# Side-chain swaps in a nanobody against an arsenate reductase-like protein

The target is an arsenate reductase-like protein from Pseudomonadota: MTAAEPVLYGISNCDTVRRARRELREAGVACRFHDFRKDGLDPDTLDRWLDAVGWEALLNRRGTTWRRLPADTRATVDASGARALMLAEPTLIKRPVIEHSGQVSVGWDETTATALGARR

The starting nanobody, numbered sequentially along its chain, is: EVQLVESGGGLVQPGGSLRLSCAASGFPFFDYWMSWVRQAPGKGLEWIGRIEDDGDTEYNPSLKSLVTISRDNSKNTLYLQMNSLRAEDTATYYCARETDLPGAFDYWGQGTTVTVSS

Co-folded model of the target and the binder:
């Protein structure tokens, strides 16, 4: 069946996720929300994102989850290592990840907001 | 401006129950995680628990059996139900809005005082 509305993935207390959801709601754009902490992350879903944007664009290196990793792990991360880490710890994924009409975006910027109808 | 106003404190007998309220205004309350924190006289702050935007809760393990946090987003109100109160539960109780850093709070109420008198 045709998927009509965007799906946002992330964590609901993140400022960027809150802003994205608010802007979409105020514009009357329906969207679904998937919380990494509660709903987990299907490996096939992560693989779609990795194929679309690449592991470096997806990996969140600014948070507490990243800093808790062993220094050797952080220093040697590559595509396969990043995939394994993100499956084990979805909080290592930048937020929000947005799927819409077969497209994947990461974060919330003017281009993404305009494409989804949340901004002119 | 963000405002959080606690109410419902007072004197209660040991073994009793009390429900505190926190009226929120000045921000989109339903989007935010909220917490309750208390401070007994002469002691530091003790986190009681949080409630997420969707109603899911997490509690301080030492208090989990004694408290229930709820919210009514239609009334912009956060609640704390406390049961089986003891003298050690005497404290000022605060509601607080969480930032995107768990355990970090950017706005606090003035607090409401609960006294459990033996």

All structures and effects on binding described here are predicted by computation, and none has been measured.

## Trp33→Phe

What happens when Trp33→Phe puts a smaller ring in the binder's CDR1?

The modelled interface deteriorates sharply, so the starting design remains the current lead. Trp33 hydrogen-bonds to target Ser12 and rests against target Asn13 and Arg37, while the variant cannot be placed reliably. Phenylalanine lacks both the indole NH and the breadth of tryptophan, and either loss could matter.

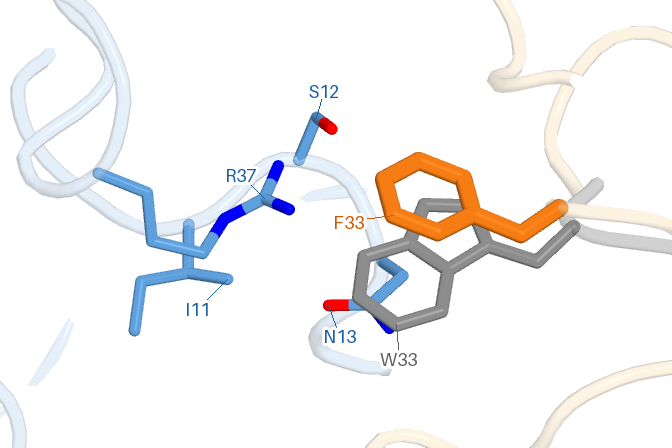
Trp33→Phe is shown with the old side chain in gray, the new one in orange, and target Ile11, Ser12, Asn13 and Arg37 in blue. In every panel, a dashed line is a polar contact in that particular model; the description keeps to bonds found in a majority of the models.

## Tyr32→Phe/Asp53→Gly

How does the binder fare with Tyr32→Phe/Asp53→Gly?

It ranks far worse than the current lead. Tyr32 in CDR1 lies against target Arg18, and Asp53 in CDR2 hydrogen-bonds to target Ser12 and forms a salt bridge with target Arg21. Glycine has no side chain for those bonds, but with simultaneous swaps and no dependable model of the complex, the cause stays open.

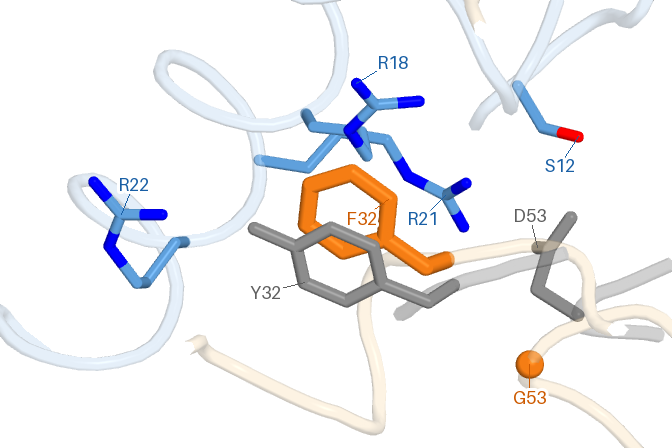
Tyr32→Phe/Asp53→Gly appears with target Ser12, Arg18, Arg21 and Arg22.

## Asp53→Gln

What does Asp53→Gln, a neutral amide in place of an acid, do alone?

The modelled interaction is essentially unchanged, and the current lead keeps aspartate. Gln53 gives up the salt bridge to target Arg21 but sits against target Ser12, hydrogen-bonding to its side chain and backbone. Binder Trp33 also gains contact with target Ile11 and a backbone hydrogen bond with target Asn13. These additions plausibly offset the lost charge pairing.

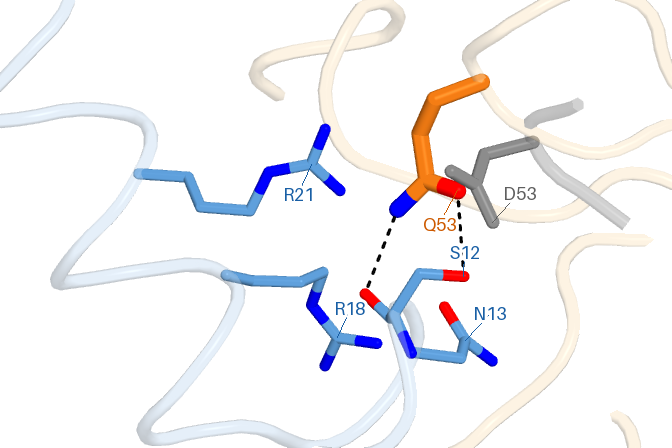
Asp53→Gln is drawn beside target Ser12, Asn13, Arg18 and Arg21.

## Phe30→Tyr/Asp53→Thr

Where does Phe30→Tyr/Asp53→Thr leave the design?

The modelled interaction gets weaker, and neither swap is kept. In CDR1, Tyr30 preserves the contact of Phe30 with target Arg25 and also reaches target Arg22. Thr53, however, only grazes target Ser12 and Arg21, the bonding partners of aspartate. That loss seems the likelier cause, though this step does not isolate it.

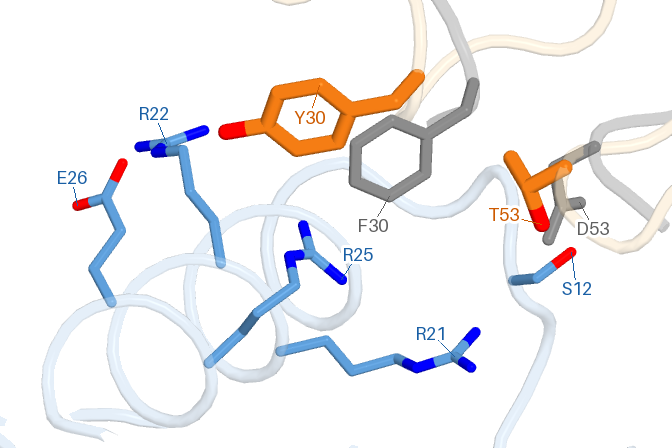
Phe30→Tyr/Asp53→Thr is shown among target Ser12, Arg21, Arg22, Arg25 and Glu26.

## Glu52→Lys/Asp100→Glu

What follows from Glu52→Lys/Asp100→Glu, which reverses a charge in CDR2 and lengthens an acid in CDR3?

The variant ranks far worse and is set aside. Glu52 forms salt bridges with target Arg37 and Lys38 despite lying near target Asp35, and Asp100 touches target Cys14 and the like-charged Asp15. The new contacts cannot be read with confidence. Lysine may be repelled by the basic residues that paired with Glu52, but it is not tested alone.

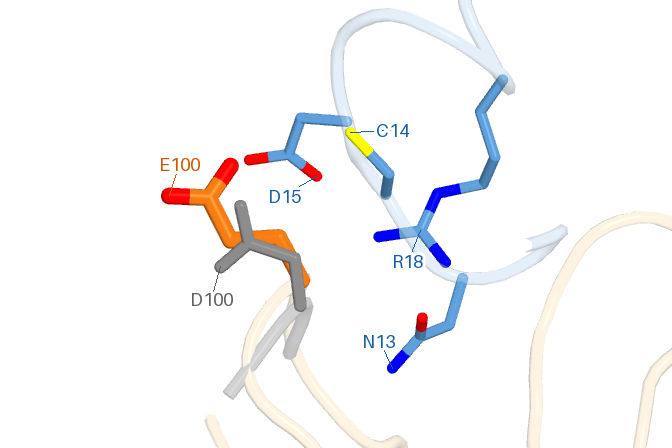
Asp100→Glu is overlaid on the earlier design's pose, with target Asn13, Cys14, Asp15 and Arg18.

## Pro28→Leu/Asp53→Val

How do the branched hydrocarbon side chains of Pro28→Leu/Asp53→Val affect the binder?

The modelled interaction gets much weaker, leaving the current lead in place. Pro28 in CDR1 only brushes target Arg22, so it has little contact to lose, whereas valine cannot reproduce the polar bonds of Asp53 to target Ser12 and Arg21. No trustworthy binding arrangement emerges, and a change in loop shape without proline could also contribute.

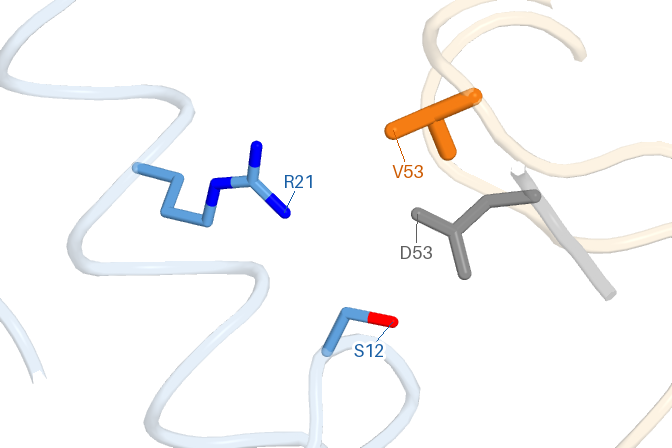
Asp53→Val appears next to target Ser12 and Arg21.

## Asp31→Ile/Glu52→Tyr

What if Asp31→Ile/Glu52→Tyr exchanges binder acids for bulkier, uncharged residues?

The modelled interface deteriorates severely, and the pair is dropped. Asp31 in CDR1 leans on target Arg18 and forms salt bridges with target Arg22 and Arg25, while Glu52 pairs with target Arg37 and Lys38. The variant's position on the target is uncertain. Added bulk is probably a poor substitute for negative charge on so basic a surface.

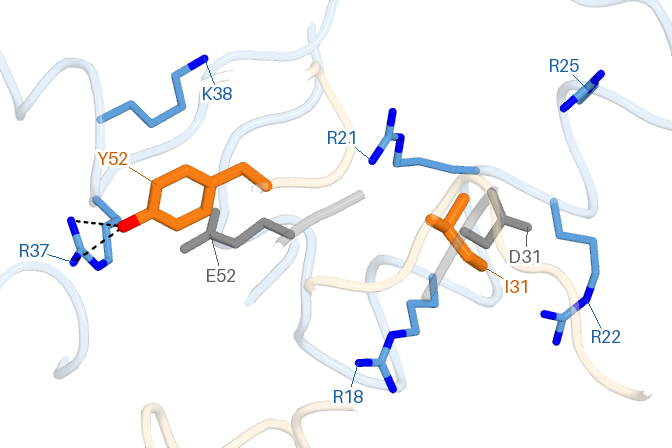
Asp31→Ile/Glu52→Tyr is drawn with target Arg18, Arg21, Arg22, Arg25, Arg37 and Lys38.

## Trp33→Phe/Asp53→Val

How do Trp33→Phe/Asp53→Val behave in combination?

Together they rank far worse than the current lead, with no settled placement on the target. Both original residues hydrogen-bond to target Ser12, and neither new side chain can. Since Trp33→Phe is already very costly alone, this step says little about valine.

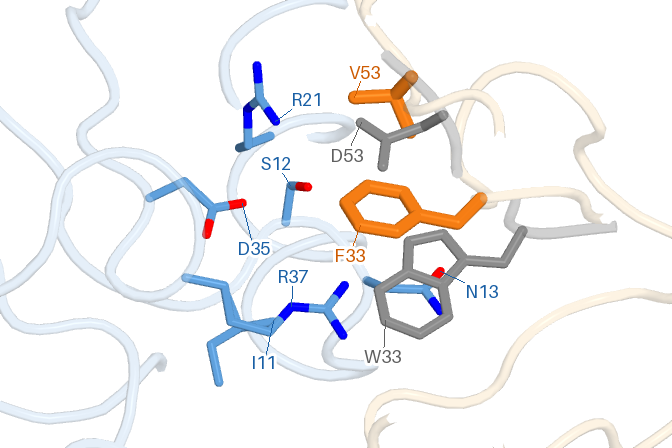
Trp33→Phe/Asp53→Val is shown with target Ile11, Ser12, Asn13, Arg21, Asp35 and Arg37.

## Pro28→Trp/Tyr32→Trp

What comes of adding large rings to CDR1 through Pro28→Trp/Tyr32→Trp?

The modelled interface improves, and this variant becomes the current lead. Trp28 lies against target Arg22, which proline hardly reached, and Trp32 takes over the contact of tyrosine with target Arg18. Broad, electron-rich rings generally suit the flat, positive end of arginine, which may explain the gain. Each swap's share is unknown.

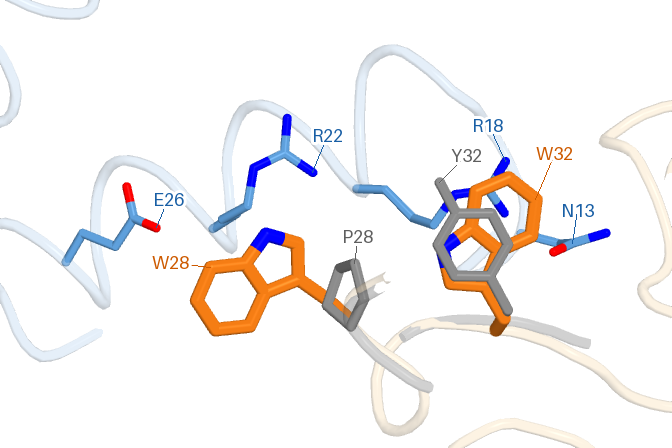
Pro28→Trp/Tyr32→Trp appears alongside target Asn13, Arg18, Arg22 and Glu26.

## Trp32→Tyr/Asp53→Thr

How does the new lead respond to Trp32→Tyr/Asp53→Thr?

The variant ranks worse, so Trp32 and Asp53 stay. Tyr32 still meets target Arg18, and binder Trp33 picks up target Ile11. Thr53 holds the hydrogen bond to target Ser12 this time but lacks the salt bridge to target Arg21. The missing charge, the smaller ring or both could be responsible.

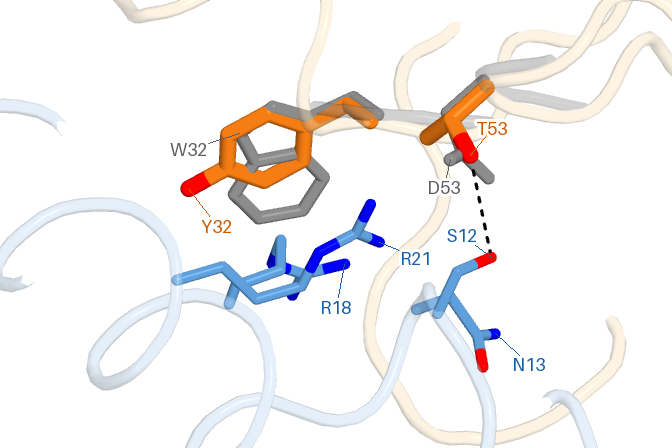
Trp32→Tyr/Asp53→Thr is drawn near target Ser12, Asn13, Arg18 and Arg21.

## Asp56→Asn

What is the effect of Asp56→Asn, which removes a CDR2 charge while nearly preserving shape?

The modelled interaction gets far weaker, and the swap is discarded. Asp56 forms a salt bridge with target Lys38, and with asparagine there is no reliable bound structure to inspect. This lone swap suggests that the acid matters even though binder Glu52 and Asp54 pair with the same lysine.

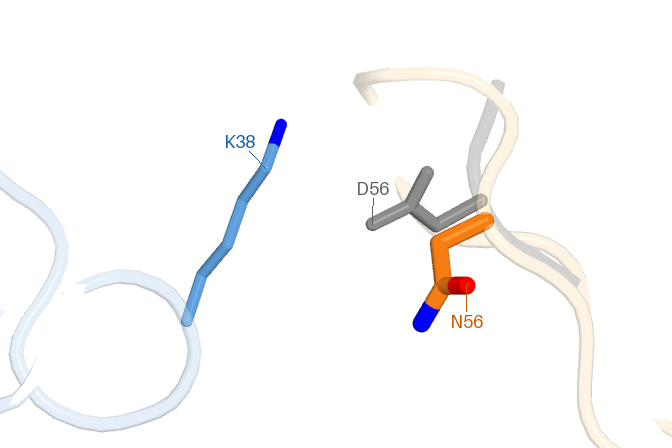
Asp56→Asn is shown with target Lys38.

## Asp56→Thr/Glu98→Arg

How does Asp56→Thr/Glu98→Arg compare with the current lead?

It ranks worse and is not carried forward. Thr56 touches and hydrogen-bonds to target Lys38 in place of the salt bridge. In CDR3, Arg98 only skims target Asn13, as glutamate did. Elsewhere, binder Trp33 gains contact with target Ile11 and binder Asp100 bonds to the backbone of target Asp15, but binder Arg50 comes near the similarly positive target Arg37.

Losing the acid at position 56 again looks costly. Threonine's hydrogen bond may soften the loss relative to asparagine, though the accompanying swap clouds that comparison.

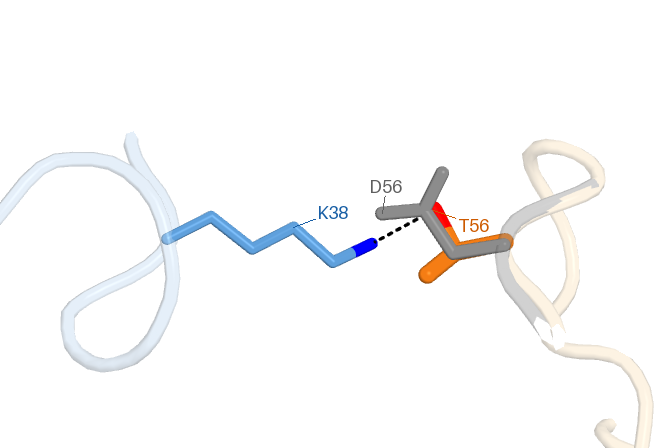
Asp56→Thr appears beside target Lys38.

## Phe30→Tyr/Asp56→Pro

What happens to the binder with Phe30→Tyr/Asp56→Pro?

Its modelled interface deteriorates greatly, and the current lead stands. Phe30 rests on target Arg25 and Asp56 pairs with target Lys38, but the variant is too uncertainly placed to assign contacts. Proline removes the acid and restricts the backbone, so it is a reasonable suspect, although tyrosine cannot be cleared.

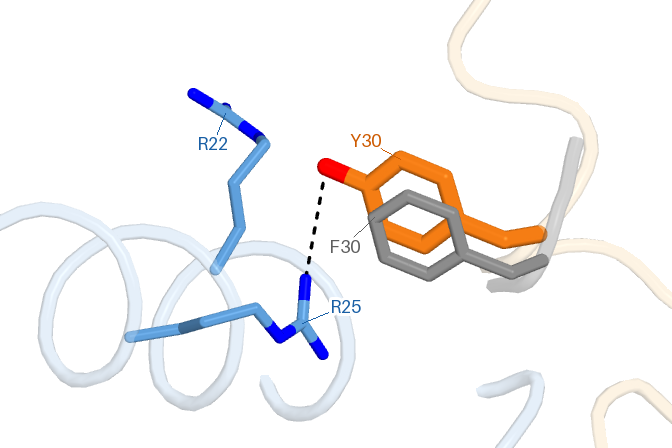
Phe30→Tyr is drawn with target Arg22 and Arg25.

## Asp53→Arg

What does reversing a binder charge with Asp53→Arg do?

The design ranks far worse, and aspartate is retained. No credible complex is predicted to replace the one in which Asp53 bonds to target Ser12 and Arg21. Because neutral glutamine is tolerated here in the starting design, the lost salt bridge is probably not the whole reason. Arginine may crowd the site and repel target Arg21.

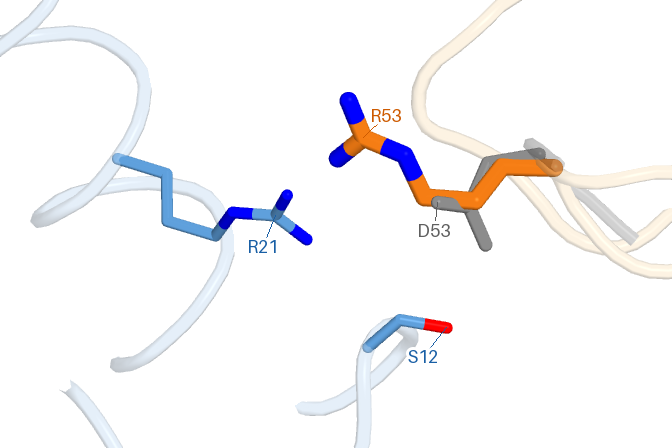
Asp53→Arg is shown near target Ser12 and Arg21.

## Trp33→Thr/Asp53→Ser

How do the small hydroxyl side chains of Trp33→Thr/Asp53→Ser fare?

The modelled interaction becomes much weaker, so neither is adopted. Both can form hydrogen bonds in principle, yet the variant finds no convincing fit. Threonine is probably too small to span target Ser12, Asn13 and Arg37 as Trp33 does, and serine has no charge to offer target Arg21.

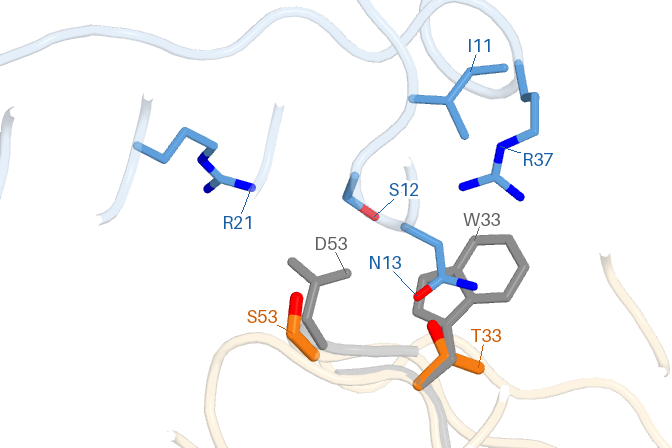
Trp33→Thr/Asp53→Ser is overlaid on the earlier design's pose, with target Ile11, Ser12, Asn13, Arg21 and Arg37.

## Trp28→Leu/Trp32→Tyr

What changes when Trp28→Leu/Trp32→Tyr reduces the bulk of CDR1?

The modelled interface deteriorates, and the current lead keeps its tryptophans. Leu28 still touches target Arg22, Tyr32 still touches target Arg18, and binder Trp33 adds target Ile11, so the contact partners do not explain the decline. The larger rings may simply cover the arginines more fully.

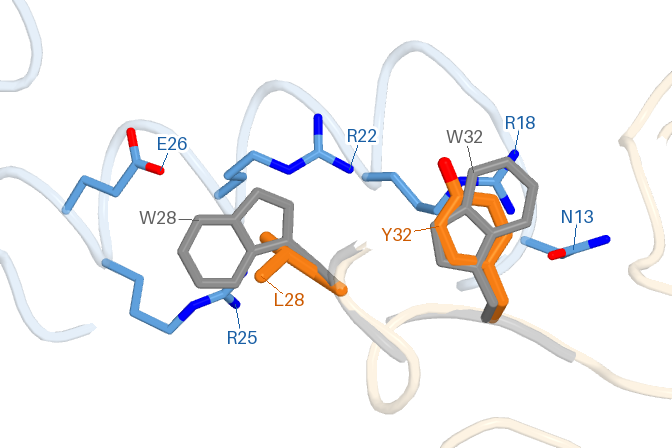
Trp28→Leu/Trp32→Tyr appears among target Asn13, Arg18, Arg22, Arg25 and Glu26.

## Phe30→Leu/Asp100→Gly

Where does trimming CDR1 and CDR3 with Phe30→Leu/Asp100→Gly take the design?

It ranks better and takes over as the current lead. Leu30 maintains the contact of phenylalanine with target Arg25. Gly100 gives up aspartate's contacts with target Cys14 and the like-charged Asp15, and only just reaches target Asn13. Leucine may fit better, or the short acid may have been awkwardly placed, but this step cannot separate the two.

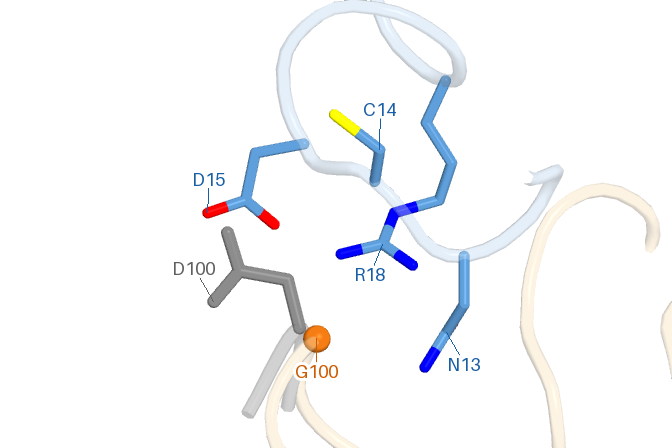
Asp100→Gly is drawn beside target Asn13, Cys14, Asp15 and Arg18.

## Gly100→Glu

What happens when Gly100→Glu puts a longer acid at that CDR3 position?

The modelled interaction gets stronger, and the swap is kept. Where glycine had only a glancing contact with target Asn13, Glu100 lies against target Cys14 and Asp15 and hydrogen-bonds to the latter's backbone. Its charge is close to that of target Asp15, so the packing and hydrogen bond apparently outweigh any repulsion.

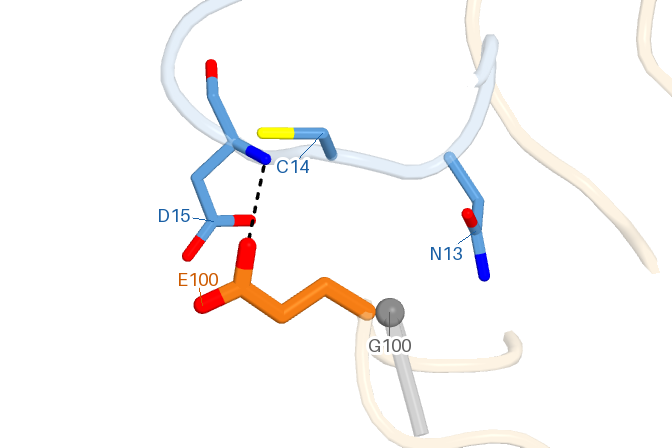
Gly100→Glu is shown with target Asn13, Cys14 and Asp15.

## Pro28→Trp/Phe30→Leu/Tyr32→Trp/Asp100→Glu

Which design ranks best overall?

The nanobody carrying Pro28→Trp/Phe30→Leu/Tyr32→Trp/Asp100→Glu ranks far better than the start, and its interface is predicted with confidence.

Its sequence is: EVQLVESGGGLVQPGGSLRLSCAASGFWFLDWWMSWVRQAPGKGLEWIGRIEDDGDTEYNPSLKSLVTISRDNSKNTLYLQMNSLRAEDTATYYCARETELPGAFDYWGQGTTVTVSS

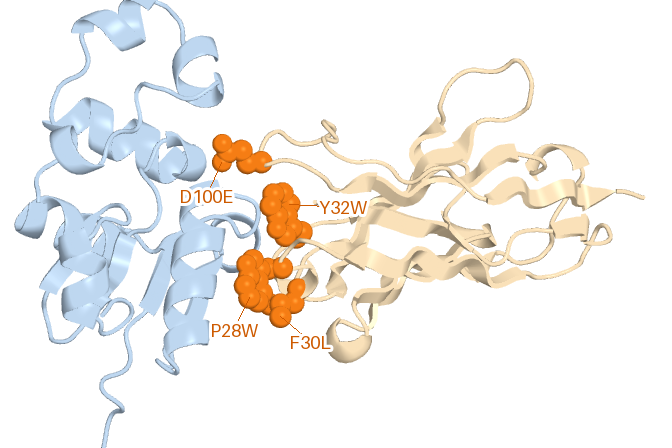
The whole final complex shows the target in pale blue and the binder in pale orange, with side chains that differ from the start as orange spheres.

What does this target want from a binder?

Along the target's arginine-rich helix, the predictions favor broad rings around an acid. Binder Trp28 covers target Arg22 and Glu26, and binder Trp32 covers target Arg18, though these rings are supported only as a pair. Binder Asp31 touches target Arg18 and pairs with target Arg25, against which leucine at binder position 30 suffices.

Beside the target's Ser12 loop, they favor tryptophan at binder position 33 and a hydrogen-bonding aspartate or glutamine at 53. Binder Glu52, Asp54 and Asp56 supply negative charge around target Lys38, with Glu52 also reaching target Arg37. The evidence is most direct for Asp56, and Asp54 is never varied. At binder position 100, a glutamate that reaches the backbone of target Asp15 is preferred to glycine, despite the nearby like charge.

The predictions argue against shrinking binder Trp33, neutralizing Asp56 or placing arginine at 53. Less directly, paired swaps also warn against removing the binder's acids at 31 and 52, and against small or hydrophobic uncharged side chains at 53.